# Reading an antibody interface with a Rhizobium DUF6894 protein

The starting design is an antibody Fv, a pair of heavy-chain and light-chain variable domains, set against a largely helical face of a DUF6894 domain-containing protein from Rhizobium.

Target sequence: MPRFYFNILSEAGSLDDWEGTELPDLDAARMEAVRDARALMSSAVLLGYDIASRSVEIRNETGDILLVLPFSEAVKRVG

Starting design: VH: QVQLVQSGAEVKKPGSSVKVSCKASGGRSLYHPLSWVRQAPGQGLEYLGEVLRLLDLTNYNKKFKGRVTITADKSTSTAYMELSSLRSEDTAVYYCARLTPNDTYPEDLEAYWGQGTMVTVSS VL: DVVMTQSPLSLPVTLGQPASISCRSSQSLLDSDGDNLLNWFQQRPGQSPRRLIYKGSNRASGVPDRFSGSGSGTDFTLKISRVEAEDVGVYYCMQSLQAPLTFGQGTKLEIK

A model of the two together, with the target as the first chain:
Amino acid sequence: MPRFYFNILSEAGSLDDWEGTELPDLDAARMEAVRDARALMSSAVLLGYDIASRSVEIRNETGDILLVLPFSEAVKRVG
Amino acid sequence: QVQLVQSGAEVKKPGSSVKVSCKASGGRSLYHPLSWVRQAPGQGLEYLGEVLRLLDLTNYNKKFKGRVTITADKSTSTAYMELSSLRSEDTAVYYCARLTPNDTYPEDLEAYWGQGTMVTVSS
Amino acid sequence: DVVMTQSPLSLPVTLGQPASISCRSSQSLLDSDGDNLLNWFQQRPGQSPRRLIYKGSNRASGVPDRFSGSGSGTDFTLKISRVEAEDVGVYYCMQSLQAPLTFGQGTKLEIK
């Protein structure tokens, strides 16, 4: 299975995923990134922080950027 | 497979510090909060603190009045808990744990505990 | 902080009989999704704890079905339908709704 790397991007720079995760395809990687973003936002809210401005950057093993998912796009806003 | 392996037992004098390591392997270890919990002999479980390493967010039990410091080395997937100004009542087994209080991953519904590190504070 | 109170603290039980452990929180453990963020852990003598129940009533993987969790909000119960020798140990409830994570005092289960 291909290995994907899930970096967290913020104004302070990139927090790199050195371990990576083996997933069957990019669709699976995108779903994983959505779950990660939701989990991190949930944890941050409990601690009193809004991190919706951050993003997940998905790279392959050769370092190519495959997708950048803003945290804000991992949730749906309900007015 | 998630595995938490801790450093070995320590004997310390009152007033000194101890630093316990916890190597977390498997899964997406940096993305999950890591908690430190201790247990004095014959006593219950007591939370020391927690770190969400990806965001550099920490929570410390205020009971310890700043004596606990939790750090991490991302390159080795190792977390550290340091307890300063040791007292005899700090004698306990210290655990690192992945308790995942807000984890939404189906495969990560399990809790993971390190093997524990005995810290003995004696004069 | 959320205070967790267990009862009883000592639970001698006859082999094969049921056991029941109560846990009460100082505030509701319901999250915004309606989940009760209450966990039960078992610690056998000389071992690290292991999780039995998450979200109030869900058994963790590999946990025998004689263990069940119930309750909501502030009052929770762990039941063992028929106690076996391997069930000896200390049982803890823990809330995971907010930091700091807090535990009940523990219930020591012993075979009479």

Every structure and every effect on binding described here comes from computation, with nothing measured at the bench. Numbering runs sequentially along each chain and follows no antibody scheme.

At the outset, the heavy chain does the work. In its first binding loop, CDR-H1, Arg28 forms salt bridges with target Glu32 and Asp36, while Tyr31 lies against target Phe6 and Asp36. In CDR-H2, Leu52 and Leu54 cover target Leu40, and Leu57 meets target Leu47 and Tyr49. In CDR-H3, Tyr105 rests on target Arg35 and hydrogen-bonds to target Asp36. Each variant is made from, and compared with, the best design so far, called the incumbent.

## Variant 1: heavy-chain glycine 26 to arginine and leucine 30 to phenylalanine

This variant underperforms in silico. Heavy-chain Gly26 only grazes target Glu19, and heavy-chain Leu30 has no stable partner. With the larger residues the complex cannot be placed reliably, so contacts offer no explanation. The starting design stays.

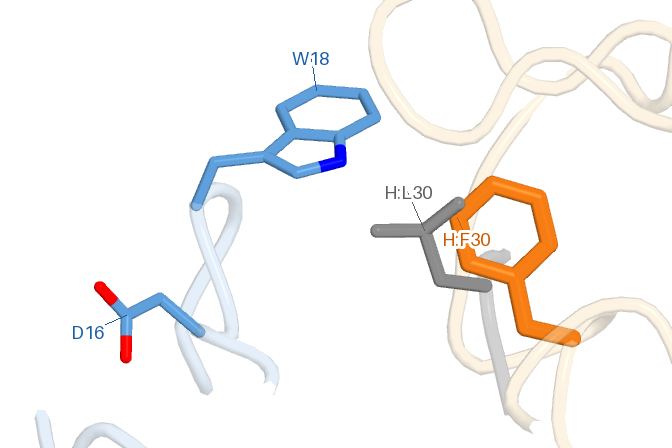
Heavy-chain leucine 30 to phenylalanine near target Asp16 and Trp18, with the old side chain gray, the new one orange and target residues blue. Each close-up shows one of several predicted models, with close polar atoms joined by dashes; the discussion ignores those that don't recur across predictions.

## Variant 2: heavy-chain serine 29 to threonine and light-chain alanine 99 to leucine

Predicted binding is essentially unchanged. Light-chain Leu99 reaches target Leu46 and Leu47, which the short alanine does not engage, while heavy-chain position 29 loses a faint touch on target Glu19. Leucine suits this nonpolar patch, but the pair brings no net gain and is dropped.

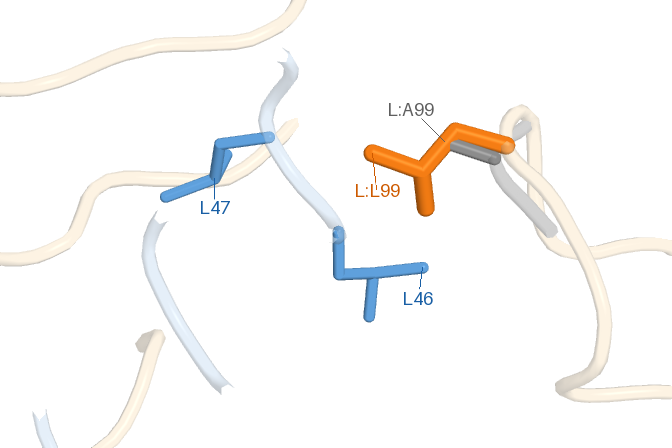
Light-chain alanine 99 to leucine beside target Leu46 and Leu47, with the old binder overlaid on the new pose.

## Variant 3: heavy-chain tyrosine 31 to glutamate and leucine 54 to isoleucine

The modelled interaction holds level. Heavy-chain Glu31 gives up tyrosine's hydrogen bond to the target Phe6 backbone and brings a negative charge near target Asp36. Heavy-chain Ile54 retains target Ile8 but loses Leu15 and Leu40. New contacts, including a hydrogen bond from the glutamate's backbone to target Ser43, may offset these costs.

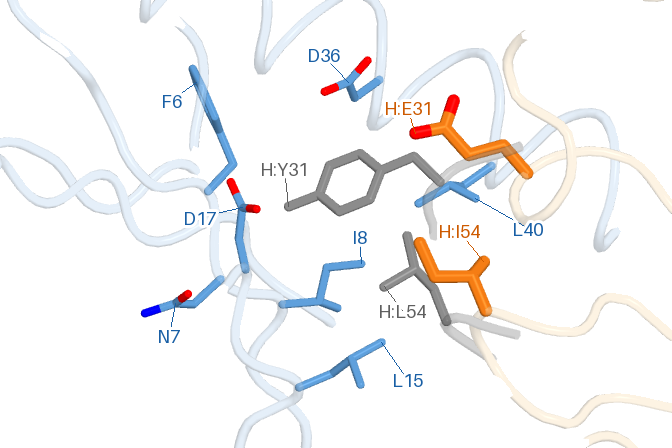
Heavy-chain tyrosine 31 to glutamate and leucine 54 to isoleucine, with target Phe6, Ile8, Asp36 and Leu40.

## Variant 4: heavy-chain leucine 109 to glycine and light-chain alanine 99 to valine

The predicted effect is neutral. Heavy-chain position 109 makes no lasting target contact with either residue, and light-chain Val99 only brushes target Leu46. Valine is probably too short to bury much of that patch.

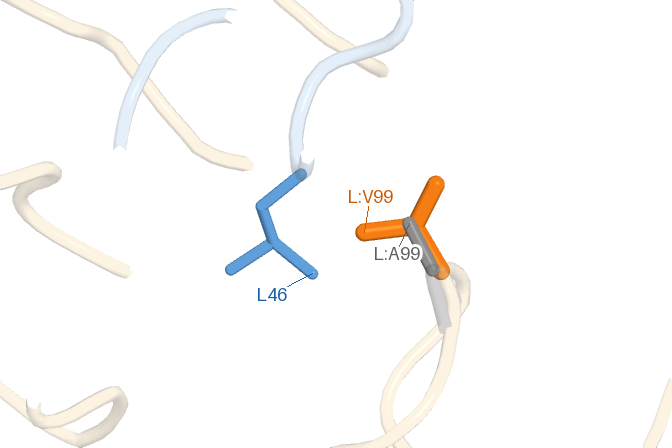
Light-chain alanine 99 to valine near target Leu46, with the old binder overlaid on the new pose.

## Variant 5: heavy-chain arginine 28 to asparagine and leucine 54 to tryptophan

In silico, this variant roughly ties with the incumbent. Heavy-chain Asn28 loses the salt bridges to target Glu32 and Asp36. Heavy-chain Trp54 still covers target Ile8, Leu15 and Leu40, and extends to Asp16. Either the broader packing compensates, or those salt bridges contribute little.

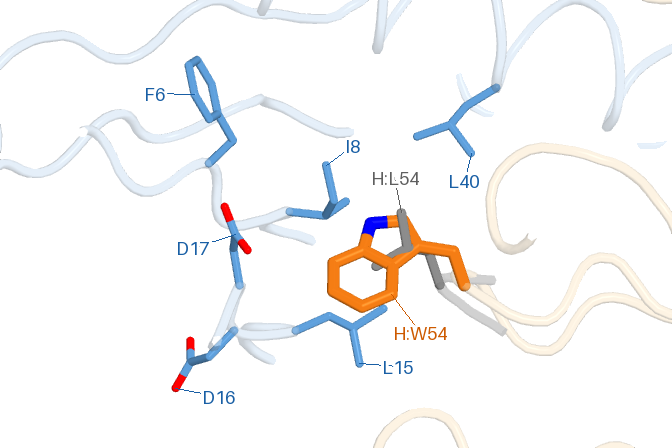
Heavy-chain leucine 54 to tryptophan among target Ile8, Leu15, Asp16 and Leu40.

## Variant 6: heavy-chain tyrosine 31 to arginine and leucine 54 to tyrosine

Binding is predicted to stay about the same. Heavy-chain Arg31 pairs with the acidic target Glu32 and Asp36, and heavy-chain Tyr54 takes over the old tyrosine's hydrogen bond to the target Phe6 backbone. The chemistry is complementary, yet it appears to redistribute contacts without adding to their worth.

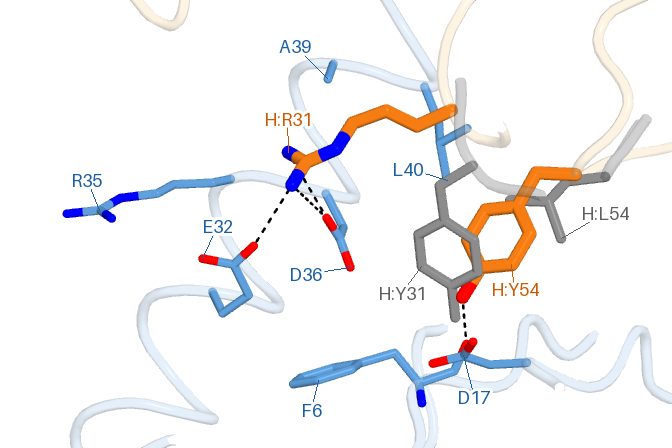
Heavy-chain tyrosine 31 to arginine and leucine 54 to tyrosine, with target Phe6, Glu32, Asp36 and Leu40.

## Variant 7: heavy-chain leucine 57 to serine and threonine 104 to arginine

The modelled interaction gets weaker, and no dependable pose emerges. Serine removes the nonpolar side chain that lies on target Leu47 and Tyr49. Arginine replaces a threonine that skims target Arg35 and Ala39, possibly bringing like charges together. Either change could be responsible.

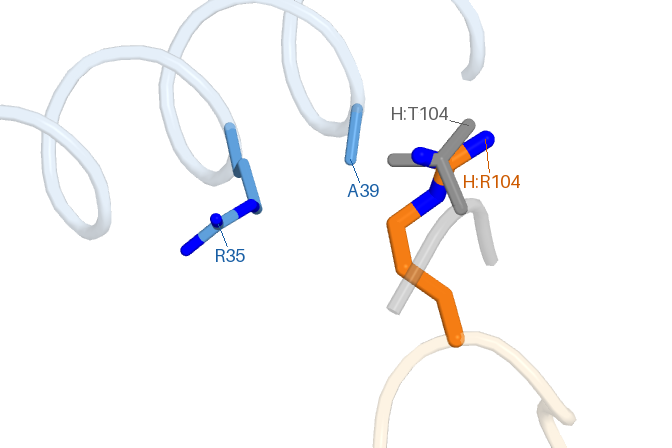
Heavy-chain threonine 104 to arginine near target Arg35 and Ala39.

## Variant 8: heavy-chain tyrosine 105 to arginine and glutamate 107 to lysine

These changes make no appreciable difference in silico. Heavy-chain Arg105 trades tyrosine's packing and hydrogen bond for salt bridges to target Glu32 and Asp36. Heavy-chain Lys107 removes an acidic neighbour of target Glu32 but finds no partner. Better charge matching seems only to balance the lost ring.

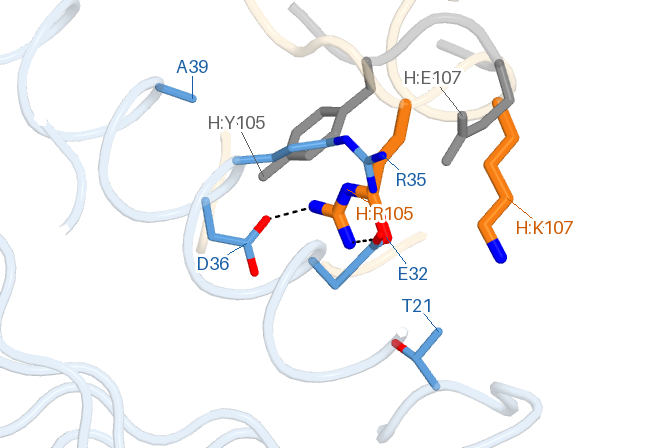
Heavy-chain tyrosine 105 to arginine and glutamate 107 to lysine, with target Glu32, Arg35 and Asp36.

## Variant 9: heavy-chain asparagine 102 to tyrosine and tyrosine 105 to phenylalanine

The predicted effect is negligible. Heavy-chain Tyr102 turns a marginal approach to target Ser42 and Ser43 into packing, and hydrogen-bonds to the latter. Heavy-chain Phe105 keeps target Arg35 but, lacking a hydroxyl, loses the bond to target Asp36. Gain and loss may cancel, and the starting design remains the incumbent.

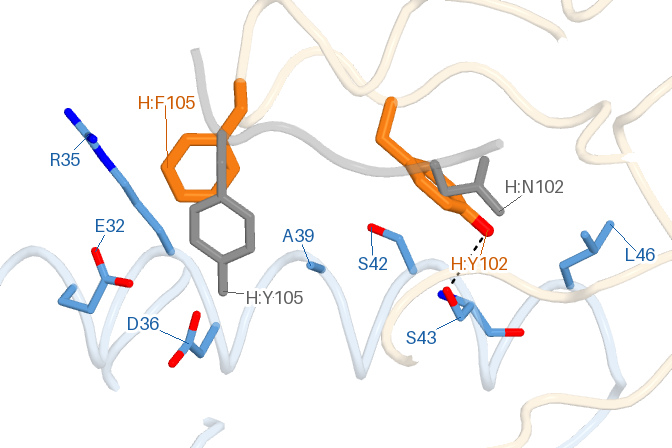
Heavy-chain asparagine 102 to tyrosine and tyrosine 105 to phenylalanine, with target Arg35, Asp36, Ser42 and Ser43.

## Variant 10: heavy-chain arginine 53 to lysine and threonine 104 to isoleucine

This variant is predicted to bind more tightly, and both changes enter the incumbent. Heavy-chain Ile104 settles against target Arg35, Arg38 and Ala39, where threonine hardly makes contact. An arginine's carbon stem offers nonpolar surface, which plausibly suits isoleucine. Heavy-chain position 53 stays off the target, so the isoleucine is the likelier cause, though it is not tested alone. The gain comes despite heavy-chain Arg28 losing its salt bridges.

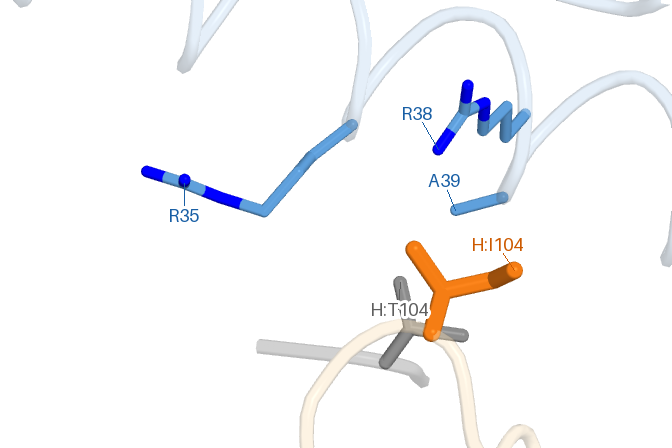
Heavy-chain threonine 104 to isoleucine against target Arg35, Arg38 and Ala39.

## Variant 11: heavy-chain threonine 58 to valine and light-chain alanine 99 to isoleucine

The predicted effect is strongly negative. In the incumbent, the backbone of heavy-chain Thr58 hydrogen-bonds to target Tyr49, and light-chain Ala99 just reaches target Leu46. The variant's placement is too uncertain to show what becomes of either contact, and it is discarded.

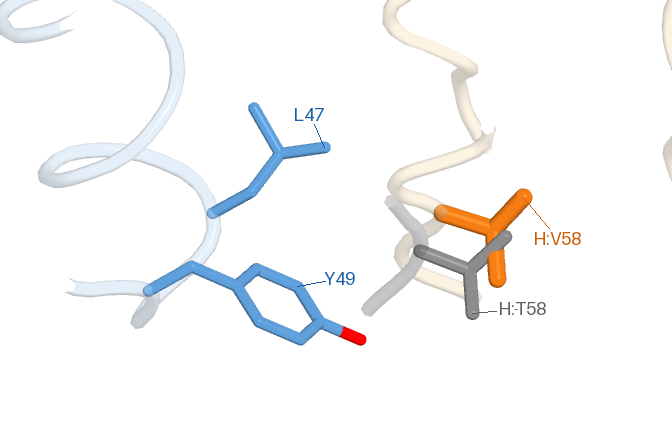
Heavy-chain threonine 58 to valine near target Leu47 and Tyr49.

## Variant 12: heavy-chain tyrosine 31 to phenylalanine and tyrosine 105 to aspartate

With these changes the antibody is predicted to bind more weakly. Both tyrosines hydrogen-bond to target Asp36 in the incumbent, and neither replacement does. Heavy-chain Phe31 still lies on target Asp36 and Leu40, but heavy-chain Asp105 disengages, perhaps because it is short and repelled by target Asp36. The salt bridges of heavy-chain Arg28 return without rescuing the variant.

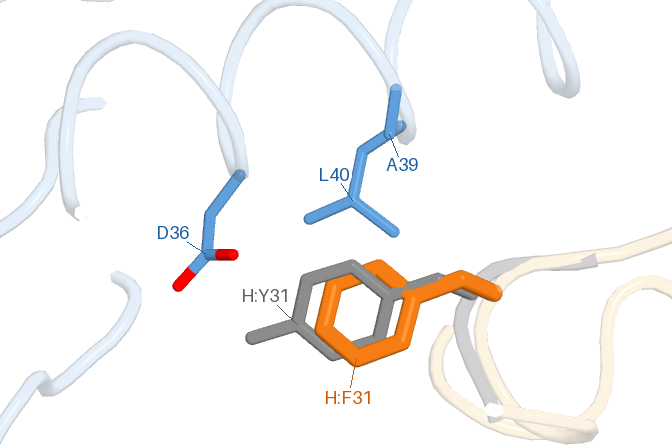
Heavy-chain tyrosine 31 to phenylalanine with target Asp36, Ala39 and Leu40.

## Variant 13: heavy-chain threonine 58 to valine and light-chain alanine 99 to leucine

The modelled interaction gets stronger, and both changes are carried forward. Heavy-chain Val58 preserves the backbone hydrogen bond to target Tyr49, while light-chain Leu99 nestles against target Leu46 and Leu47.

Only leucine in place of isoleucine separates this from variant 11, so side-chain shape appears to matter: leucine branches farther from the backbone and may fit more easily. The same leucine gives no net gain in variant 2, however, so its benefit seems to depend on the accompanying residues.

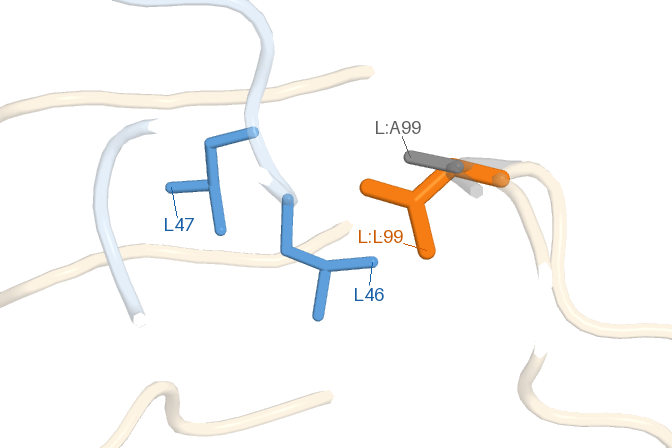
Light-chain alanine 99 to leucine against target Leu46 and Leu47.

## Variant 14: heavy-chain isoleucine 104 to threonine and tyrosine 105 to serine

Here the predicted effect is negative. Heavy-chain Thr104 holds target Ala39 but lets go of Arg35 and Arg38. Heavy-chain Ser105 loses the hydrogen bond to target Asp36 and scarcely reaches target Arg35, which also loses its salt bridge with heavy-chain Glu107. Small polar residues probably leave too much of the helix uncovered, and the incumbent stands.

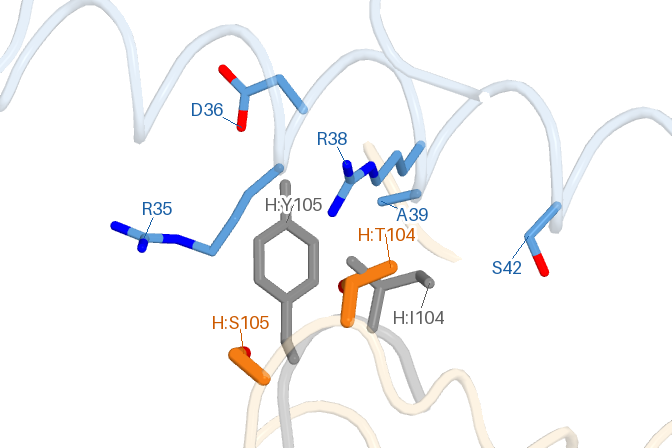
Heavy-chain isoleucine 104 to threonine and tyrosine 105 to serine, with target Arg35, Asp36, Arg38 and Ala39.

## Variant 15: heavy-chain proline 33 to glycine and isoleucine 104 to tyrosine

The variant outperforms the incumbent in silico and replaces it. Heavy-chain Tyr104 lies along target Arg38 and Ala39, extends to Ser42, and hydrogen-bonds through its backbone to target Arg35. Heavy-chain Gly33 surrenders proline's contacts with target Ser43 and Leu47. The ring's longer reach may explain the gain, but glycine could also let its loop adjust, and the effects cannot be separated.

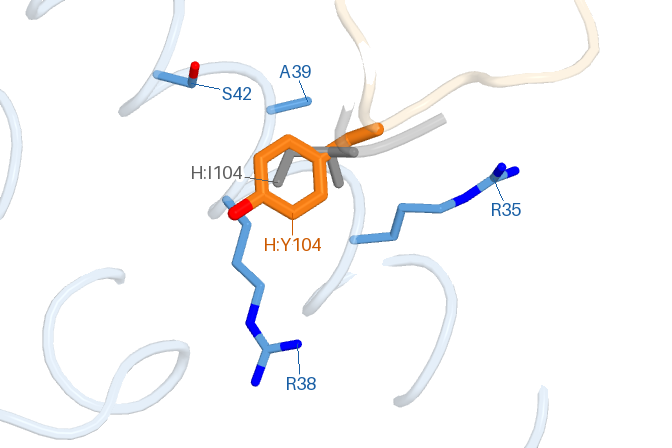
Heavy-chain isoleucine 104 to tyrosine along target Arg35, Arg38, Ala39 and Ser42.

## Variant 16: heavy-chain tyrosine 105 to threonine and light-chain leucine 99 to phenylalanine

Weaker binding is predicted. Heavy-chain Thr105 retains target Arg35 but loses Ala39 and the bond to Asp36, and neighbouring heavy-chain Tyr104 loses part of its hold too. Light-chain Phe99 meets the same target leucines as before. The contacts point toward the missing tyrosine, without clearing the phenylalanine.

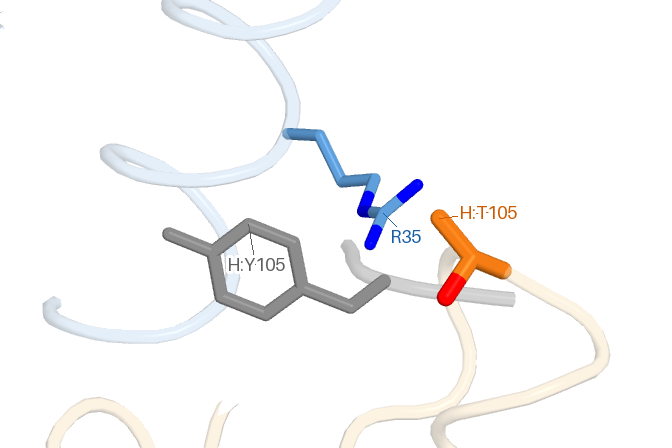
Heavy-chain tyrosine 105 to threonine beside target Arg35, with the old binder overlaid on the new pose.

## Variant 17: heavy-chain tyrosine 31 to valine and tyrosine 104 to tryptophan

This pair underperforms in silico by a wide margin. Heavy-chain Val31 keeps target Leu40 but no longer reaches Asp36. Heavy-chain Trp104 retains tyrosine's contacts except for target Ser42. These modest losses do not fully explain so large a drop.

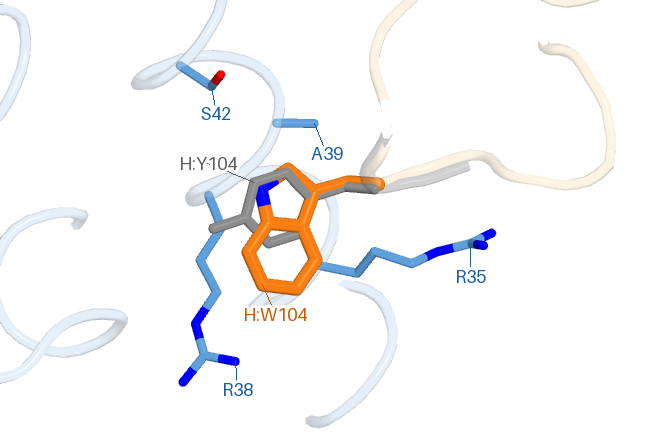
Heavy-chain tyrosine 104 to tryptophan with target Arg35, Arg38, Ala39 and Ser42.

## Variant 18: heavy-chain leucine 52 to valine and leucine 57 to tyrosine

The modelled interaction gets much weaker. Heavy-chain Val52 loses target Ser43 and only grazes Leu47, while heavy-chain Tyr57 keeps target Tyr49 but exchanges Ala44 for Leu47. The whole pose moves, and heavy-chain Tyr31 comes off target Asp36. Shrinking one leucine while enlarging the other may spoil the fit of CDR-H2.

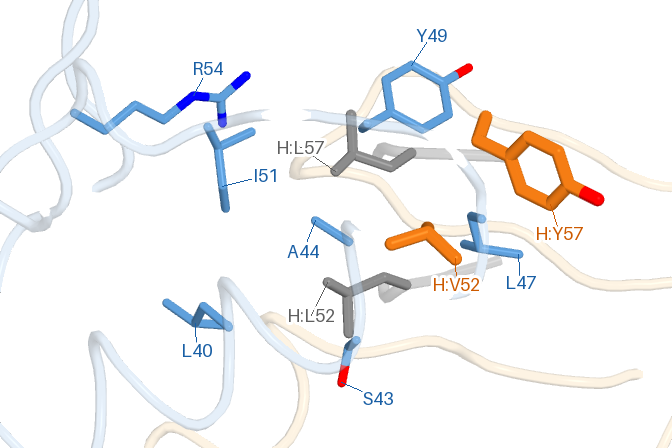
Heavy-chain leucine 52 to valine and leucine 57 to tyrosine, with target Ser43, Ala44, Leu47 and Tyr49.

## The final design

Variant 15 is the best overall. Relative to the start, it carries heavy-chain proline 33 to glycine, arginine 53 to lysine, threonine 58 to valine and threonine 104 to tyrosine, plus light-chain alanine 99 to leucine. It is predicted to bind far more tightly than the starting design, although confidence in its modelled interface is moderate.

Final sequence: VH: QVQLVQSGAEVKKPGSSVKVSCKASGGRSLYHGLSWVRQAPGQGLEYLGEVLKLLDLVNYNKKFKGRVTITADKSTSTAYMELSSLRSEDTAVYYCARLTPNDYYPEDLEAYWGQGTMVTVSS VL: DVVMTQSPLSLPVTLGQPASISCRSSQSLLDSDGDNLLNWFQQRPGQSPRRLIYKGSNRASGVPDRFSGSGSGTDFTLKISRVEAEDVGVYYCMQSLQLPLTFGQGTKLEIK

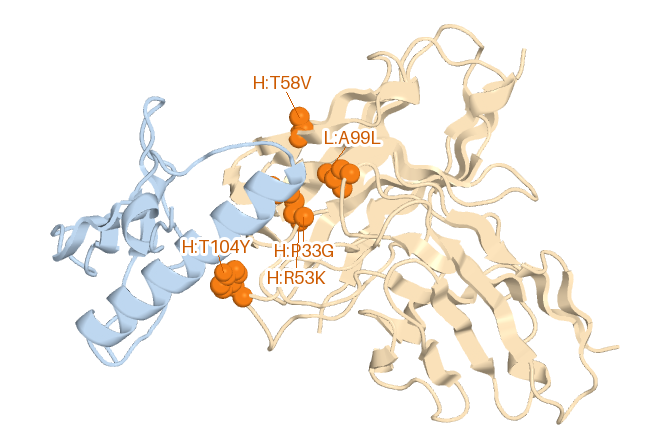
The final complex, with the target pale blue, the binder pale orange and side chains that differ from the start as orange spheres.

## What this target wants from a binder

The predictions favor broad packing along the target's helical face from Arg35 to Leu47. Heavy-chain position 104 does well with isoleucine, and best with tyrosine alongside heavy-chain Gly33. Heavy-chain Tyr105 combines packing on target Arg35 and Ala39 with a hydrogen bond to Asp36, while heavy-chain Tyr31 covers target Asp36 and Leu40. At the nonpolar end, the favored arrangement has light-chain Leu99 on target Leu46 and Leu47, with heavy-chain Leu52 and Leu57 on target Ser43, Ala44 and Tyr49.

Because changes come in pairs, most warnings are provisional. The predictions disfavor small polar residues at heavy-chain position 105, although arginine and phenylalanine are tolerated in the starting background. Variants with heavy-chain Arg104, Trp104, Phe31, Val31, Val52, Ser57 or Tyr57 also fall behind, and the clearest residue to avoid is light-chain Ile99. Extra salt bridges to target Glu32 and Asp36 give no consistent predicted benefit, so well-fitted nonpolar and aromatic side chains look like the better investment.